Editing a nanobody against a YafQ family toxin

The target, a type II toxin-antitoxin system YafQ family toxin from Pseudomonadota: MRTIKRSSQFKTDYKRELKGSHAKTLDADLRAAITLLASDSQLPEHYREHALTRNWGAAGDIHIHPDLVLIYAKPVDKGKGHKDLQILRLERIGSHSDLKL

The starting binder, a nanobody of 117 residues: QVQLVESGGGLVQPGGSLRLSCAASRSIAGLDNVGWYRQAPGKERESVASHIRTGSTVYADSVKGRFTISRDNAKNTVYLQMNSLKPEDTAVYYCTTWDYDSNRSSWGQGTQVTVSS

Computed backbone of the complex, before any changes:
Amino acid sequence: MRTIKRSSQFKTDYKRELKGSHAKTLDADLRAAITLLASDSQLPEHYREHALTRNWGAAGDIHIHPDLVLIYAKPVDKGKGHKDLQILRLERIGSHSDLKL
Amino acid sequence: QVQLVESGGGLVQPGGSLRLSCAASRSIAGLDNVGWYRQAPGKERESVASHIRTGSTVYADSVKGRFTISRDNAKNTVYLQMNSLKPEDTAVYYCTTWDYDSNRSSWGQGTQVTVSS
């Protein structure tokens, strides 16, 4: 399992979403999505149903809901101990409009 | 900490079946991911099957329709039923657990599965 890291922008995005249309289910939805991403599990098809055309390099995106996008990265550590530094970084969370997608 | 012990691995012919078992030292109810990984020689570990806290099961595309994860909460045991085995299924299979709140995982020692004529 990967270690979970959160960007400063993700923390800001998260606070915004706590006041948004998905607020009631946000924590449960994130927990489920992060569980699958951190385990490198196969993702449900609807997470990829409206895949963004933007290339994020080592990053990816999933649609938790049609208008709730999680942007993440699985960085490749070029240094010693790649297994010891397996990371899932949460980069952004929000609507297409809020994330300017 | 959860201690995990796998069993049921072995040598089997292509097209055969095996059932892997994973005994947990304590309750696995409520853990966010209880599942199976595998690692073939010279390859990275890959997720095979997961039973997540929501009750959903998730499978790698390569095993869908052939493998089934299940569990017996009364016995604290997780199973992987492996049908229609192929040579590419040859690997060490690991039972795993993961807890979201602690960000901690547990791994068994692994059980070898070899699919060969």
């Amino acid at each position: 399992m990967r270690t979970i890291k959160r960007s400063s922008q993700f923390k800001t995005d998260y606070k915004r979403e706590l006041k948004g249309s998905h607020a009631k289910t946000l924590d449960a939805d994130l927990r489920a999505a992060i569980t699958l991403l951190a385990s490198d599990s196969q993702l449900p098809e609807h997470y990829r149903e409206h895949a963004l055309t933007r290339n994020w390099g080592a990053a990816g995106d999933i649609h938790i809901h049609p208008d709730l996008v999680l942007i993440y990265a699985k960085p490749v550590d070029k240094g010693k101990g790649h297994k010891d530094l397996q990371i899932l970084r949460l980069e952004r969370i929000g609507s297409h409009s809020d994330l300017k997608l | 900490q959860v201690q995990l012990v796998e069993s049921g691995g072995g040598l089997v012919q292509p097209g055969g079946s095996l059932r892997l078992s994973c005994a947990a030292s304590r309750s696995i109810a409520g853990l966010d991911n209880v599942g199976w990984y595998r690692q073939a020689p010279g390859k990275e570990r890959e997720s095979v099957a997961s039973h997540i806290r929501t009750g959903s099961t998730v499978y790698a595309d390569s095993v869908k329709g052939r493998f089934t994860i299940s569990r017996d909460n009364a016995k604290n045991t997780v199973y992987l039923q492996m049908n229609s085995l192929k040579p590419e299924d040859t690997a060490v299979y690991y039972c795993t657990t993961w807890d979201y709140d602690s960000n901690r995982s547990s791994w068994g020692q692994g059980t070898q599965v070899t699919v060969s004529s």

The site comprised a helical stretch of the target from Arg31 to Ser39, the loop from Asp40 to Pro44, and the N-terminal Met1 with the strand carrying Thr3, Ile4 and Arg6. Numbering is sequential along each chain and follows no antibody scheme. Every structure and every effect on binding described here came from computation rather than experiment. Each variant was made from, and compared with, the best design so far, called the template.

The first edit, W98R, was predicted to be unfavorable for binding. In the starting design, Trp98 in the binder's CDR3 lay against the target's Met1, Ile4, Thr35 and Ala38, spanning the N-terminal segment and the helix. The variant could not be placed reliably on the target, so its contacts were unknown. A flexible, charged arginine was probably a poor substitute for a broad ring on this mostly nonpolar patch.

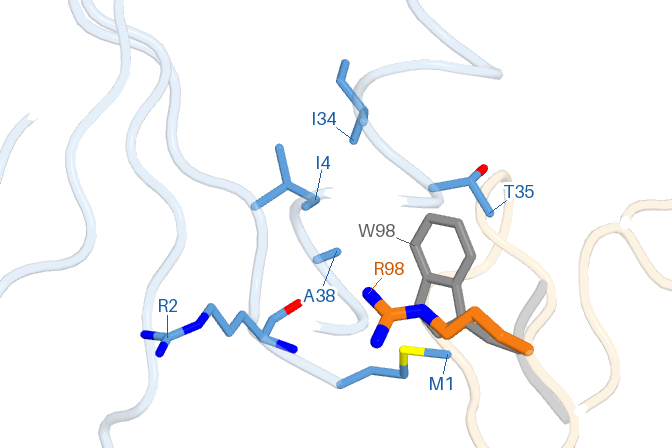
W98R overlaid on the template's pose, with the old side chain in gray, the new one in orange and target residues, including Met1, Ile4, Thr35 and Ala38, in blue. Dashes in these pictures mark polar contacts in a single prediction; the text follows the consensus of the predictions, so the two can differ.

Next came Y100E, which hurt predicted binding. The binder's Tyr100, also in CDR3, had hydrogen-bonded to the target's Arg6 and rested on its Arg31 and Ile34. A glutamate might seem suited to two nearby arginines, but no dependable model of the complex emerged. The likely lesson is that charge could not replace nonpolar bulk here.

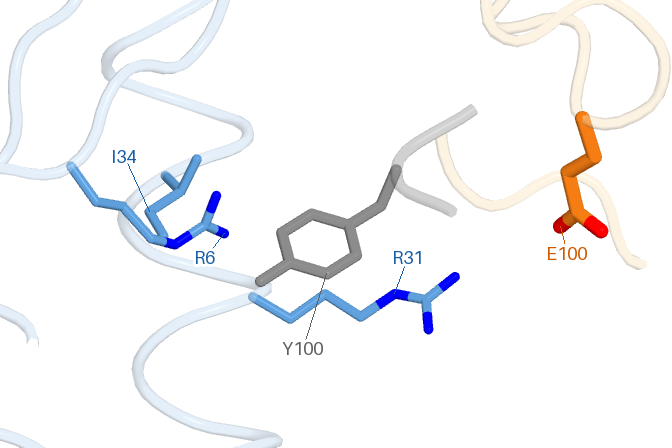
Y100E overlaid on the template's pose, beside the target's Arg6, Arg31 and Ile34.

With W98P in place, modelled binding was weaker than for the template. The binder's position again became uncertain. Proline is uncharged, but it is too small to cover the target from Met1 to Ala38 as the tryptophan had, and it constrains the backbone. Together with W98R, this suggested that the large aromatic ring itself mattered.

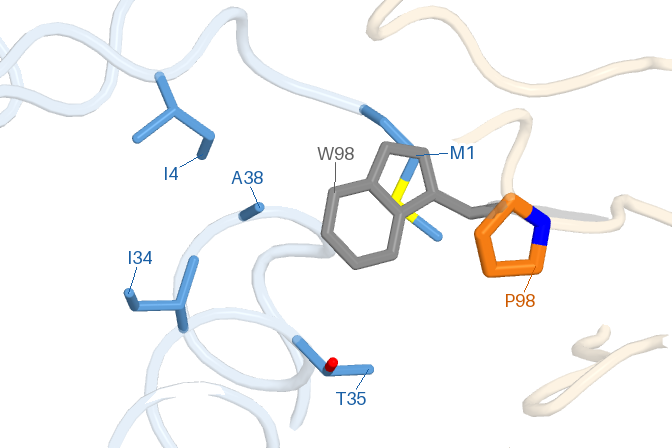
W98P overlaid on the template's pose, near the target's Met1, Ile4, Ile34, Thr35 and Ala38.

I'd call R53Q/Y59A a predicted loser for binding. In the binder's CDR2, Arg53 had sat close to the like-charged Arg31 of the target, while Tyr59 had only grazed the target's Gln42. Removing an apparent repulsion might have been expected to help, yet the variant had no clear binding geometry. This pair alone could not show which edit was responsible.

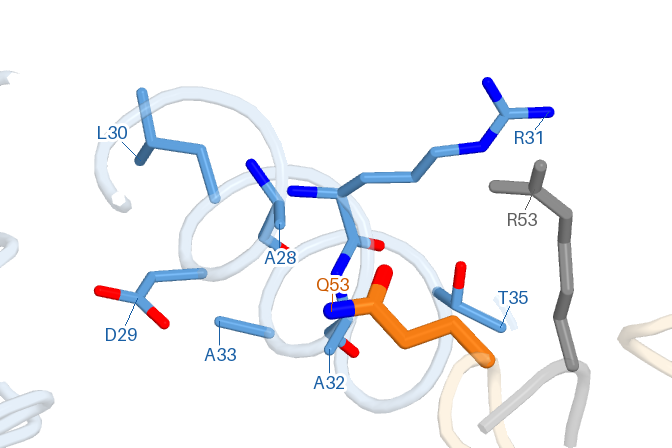
R53Q overlaid on the template's pose, with target residues including Asp29, Arg31, Ala32 and Thr35.

V58A was computed to be neutral for binding. The binder's Val58, in CDR2, had leaned on the target's Leu36 and Gln42, whereas the smaller alanine touched its Ser41. Elsewhere, the binder's Asn103 settled against the target's Ile4. The gains and losses appeared to cancel, and the starting design remained the template.

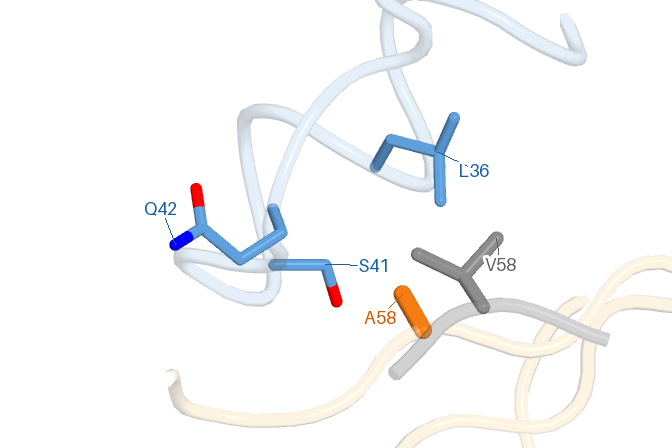
V58A beside the target's Leu36, Ser41 and Gln42.

Consider I52W/D101H, which hurt binding in the prediction. The binder's Ile52, in CDR2, had made a hydrophobic contact with the target's Leu36, and Asp101 in CDR3 had formed a salt bridge with the target's Arg31. The variant gave no trustworthy arrangement to inspect. Tryptophan may have crowded the helix, and histidine gave up the negative charge, but the two effects could not be separated.

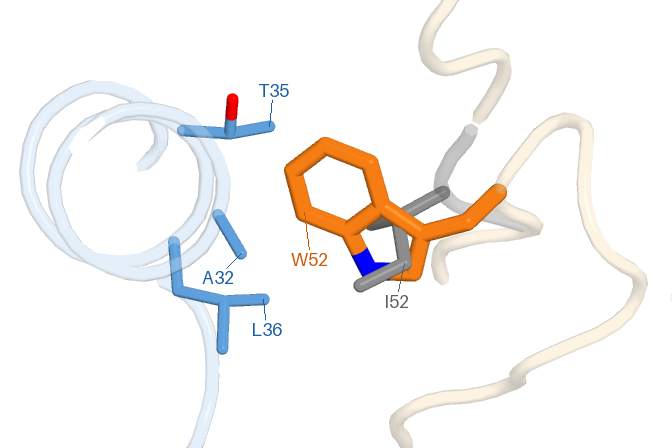
I52W overlaid on the template's pose, near the target's Ala32, Thr35 and Leu36.

With R53N/D101S in place, predicted binding was weaker than for the template. These edits removed two binder charges near the target's Arg31, one potentially repulsive and one forming the salt bridge, and left the complex poorly defined. Any relief from repulsion seemed insufficient to pay for what the original side chains had provided.

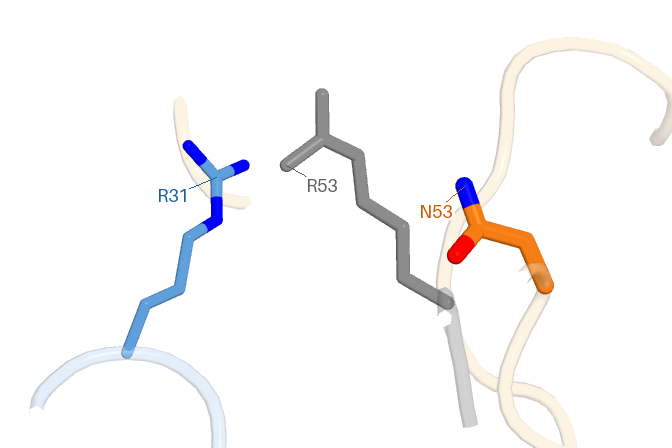
R53N overlaid on the template's pose, next to the target's Arg31.

I'd count D101E as a loser for modelled binding. Glutamate kept the charge that had paired the binder's Asp101 with the target's Arg31 and added only one methylene group, yet the variant could not be positioned with confidence. Charge alone was evidently not enough. The shorter aspartate may have suited either the geometry of the salt bridge or the shape of CDR3.

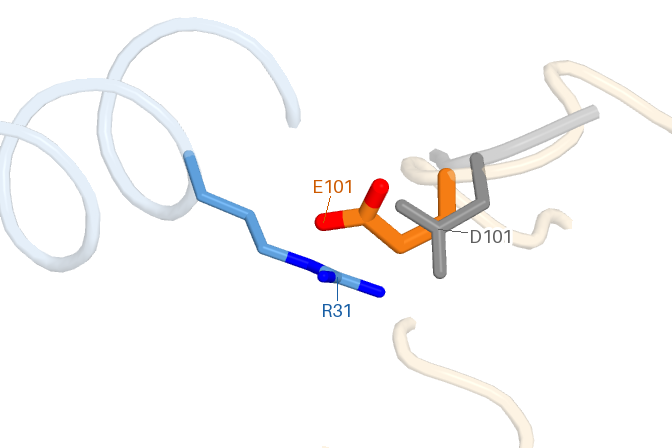
D101E overlaid on the template's pose, next to the target's Arg31.

N103Q was predicted to be highly favorable for binding. Asn103 in the binder's CDR3 had only brushed the target's Arg2, Thr3 and Ile4. Glutamine, also a lengthening by one methylene, hydrogen-bonded to the backbone of Ile4 and nestled against that residue. A strand can offer exposed backbone groups to an amide, and the extra reach probably brought one within range. Although the binder's Val58 and Asp61 both lost their contacts with the target's Gln42, this variant became the template.

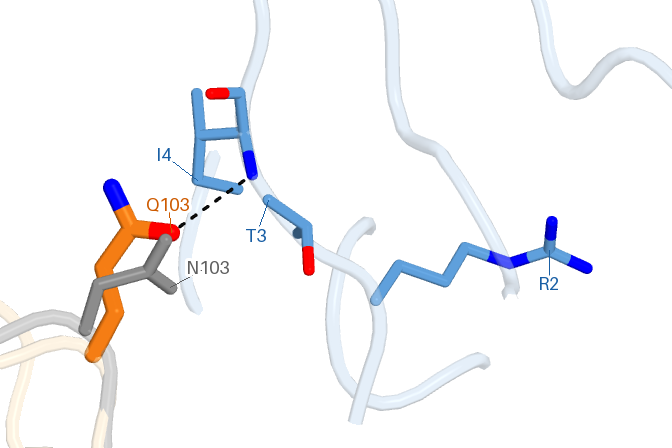
N103Q alongside the target's Arg2, Thr3 and Ile4.

Let's turn to R53Y, which badly hurt predicted binding. In the new template, the binder's Arg53 lay directly against the target's Arg31 despite their shared charge. Tyrosine can stack on arginine, but no convincing bound arrangement was found for this variant. Its rigid ring may have fitted poorly beside the helix, or the arginine may have supplied something hard to replace.

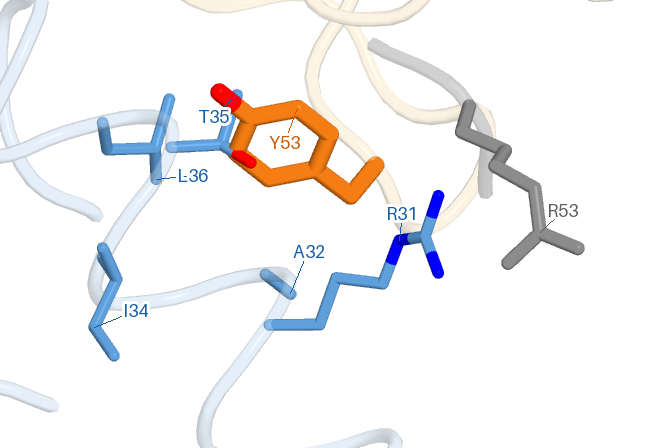
R53Y overlaid on the template's pose, with target residues including Arg31, Ala32 and Thr35.

With R53Q alone in place, computed binding was far weaker than for the template. Glutamine is slim and flexible, yet it too left the binder's placement unresolved, so bulk could not be the whole explanation. Every variant that replaced Arg53 had fared worse. Arginines can stack on one another, and the binder's Asp32 and Asp101, both paired with the target's Arg31, may have offset the repulsion, though the contacts did not settle this.

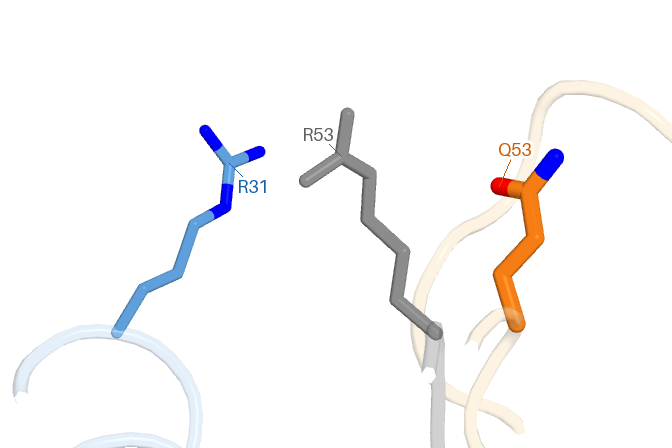
R53Q overlaid on the template's pose, beside the target's Arg31.

I'd call T57K/S105A a predicted winner for binding. Binder position 57, in CDR2, made no consistent contact with the target as either threonine or lysine. Position 105, in CDR3, touched the target's Met1 both before and after. Elsewhere, the binder's Arg53 and Val58 lost their close packing with the target's Arg31 and Leu36, respectively. Alanine may suit a methionine neighbor better than polar serine does, but the contacts did not explain the gain, and neither edit could be credited alone. Both were carried into the template.

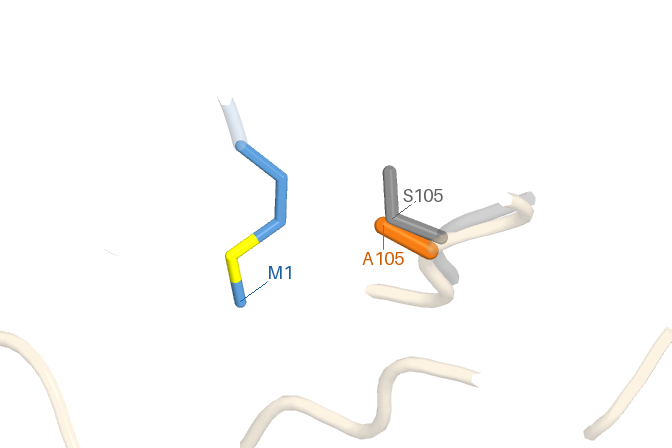
S105A beside the target's Met1.

V58I was neutral for predicted binding. By now the binder's Val58 only skimmed the target's Leu36, Ser41, Gln42 and Pro44. The larger isoleucine made firmer contact with Gln42, to no clear benefit, and was not kept. Since alanine had also made little difference earlier, this position seemed tolerant of modest changes in size.

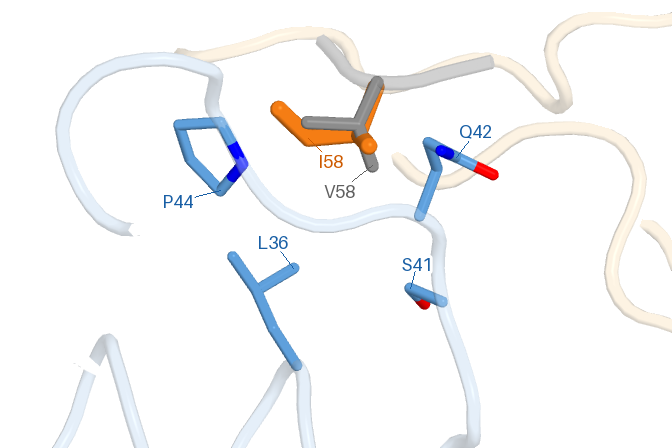
V58I among the target's Leu36, Ser41, Gln42 and Pro44.

Now take Y100L, which left modelled binding essentially unchanged. Leucine stayed against the target's Arg31 but lacked the tyrosine's hydrogen bond to Arg6 and its contact with Ile34. Meanwhile, the binder's Val58 regained the target's Leu36, and the binder's Asn33 lost its hydrogen bond to the target's Ser39. Set beside Y100E, which was made on an earlier template, this suggested that nonpolar bulk mattered more here than the bond to Arg6. The template kept its tyrosine.

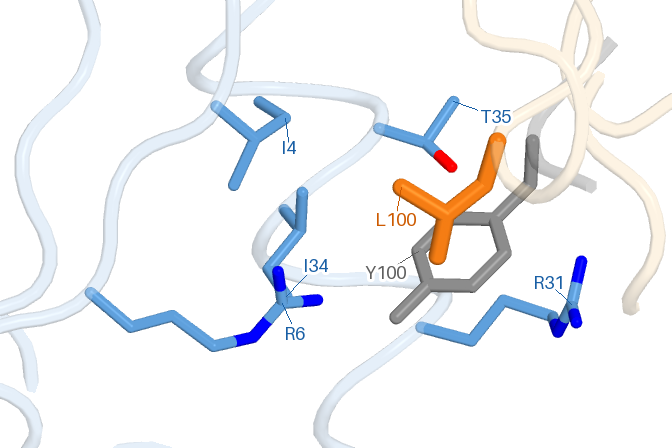
Y100L with target residues including Arg6, Arg31 and Ile34.

With N33L in place, predicted binding was stronger than for the template. Asn33 in the binder's CDR1 had rested on the target's Thr35 and hydrogen-bonded to its Ser39. Leucine kept the first contact and gave up the second. It may have covered the threonine's methyl group better, or been cheaper to bury than an amide that must shed water, although no new contact confirmed this. The variant became the template.

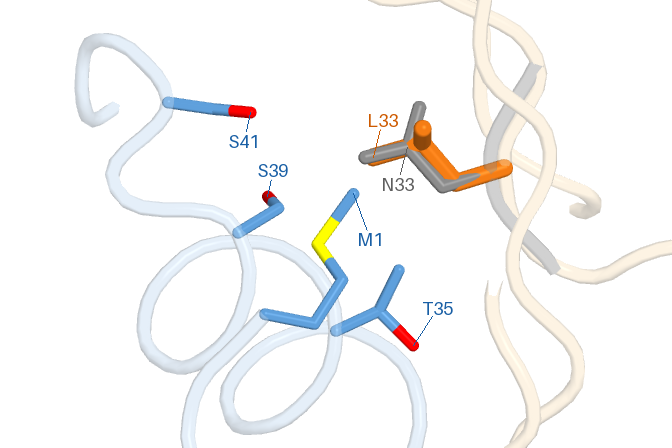
N33L near the target's Met1, Thr35, Ser39 and Ser41.

I'd call A29L neutral for computed binding. Neither alanine nor leucine at this CDR1 position of the binder made a lasting contact with the target. The added hydrophobic surface presumably had nothing to cover, and the edit was not kept.

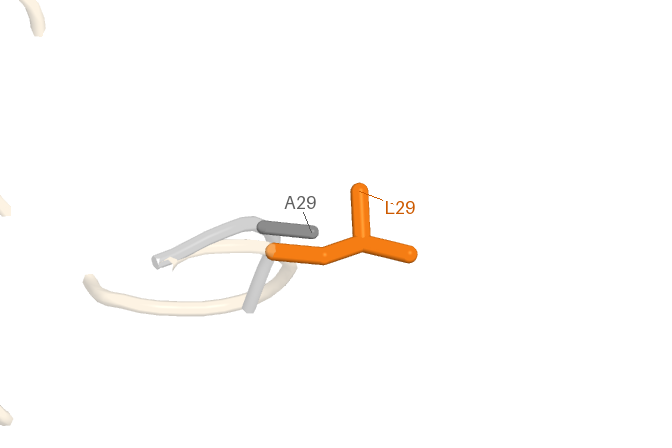
A29L, with no target residue close enough to be drawn.

The best design overall carried N33L/T57K/N103Q/S105A. It was predicted to bind far better than the starting nanobody, and its interface was modelled with confidence.

Its sequence: QVQLVESGGGLVQPGGSLRLSCAASRSIAGLDLVGWYRQAPGKERESVASHIRTGSKVYADSVKGRFTISRDNAKNTVYLQMNSLKPEDTAVYYCTTWDYDSQRASWGQGTQVTVSS

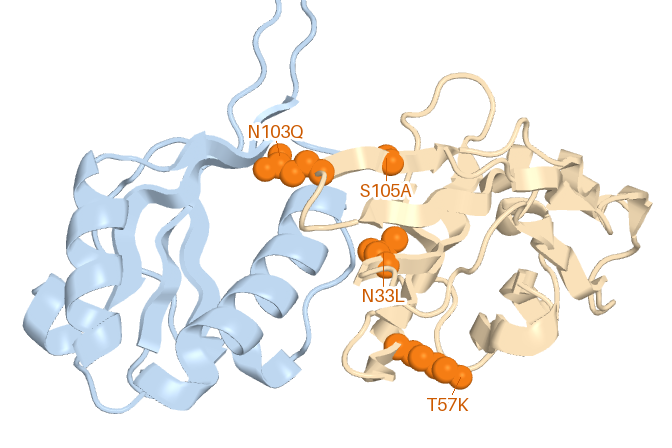
The whole final complex, with the target in pale blue, the binder in pale orange and the side chains that differ from the start as orange spheres.

Against this target, the predictions favor a binder that covers the nonpolar surface between the N-terminal segment and the helix. That calls for tryptophan at binder position 98, over the target's Met1, Ile4 and Thr35, a bulky uncharged residue such as tyrosine or leucine at 100, and leucine rather than asparagine at 33. Glutamine at 103, long enough to reach the backbone of the target's Ile4, gave the clearest predicted gain. Around the target's Arg31, the predictions favor keeping the binder's Asp101 and Arg53, however unpromising the like charges look.

The best model also retained the binder's Asp32 salt bridge to Arg31, its Ile52 against Leu36, and hydrogen bonds from its Tyr37 and Ser50 to the target's Ser39 backbone and Ser41, although none of these was tested alone. Binder residues Lys57 and Ala105 are favored as a pair, while the changes tried at 29 and 58 offered little. The predictions argue against arginine or proline at 98, glutamate at 100 or 101, and trading Arg53 for a neutral side chain simply to remove an apparent repulsion.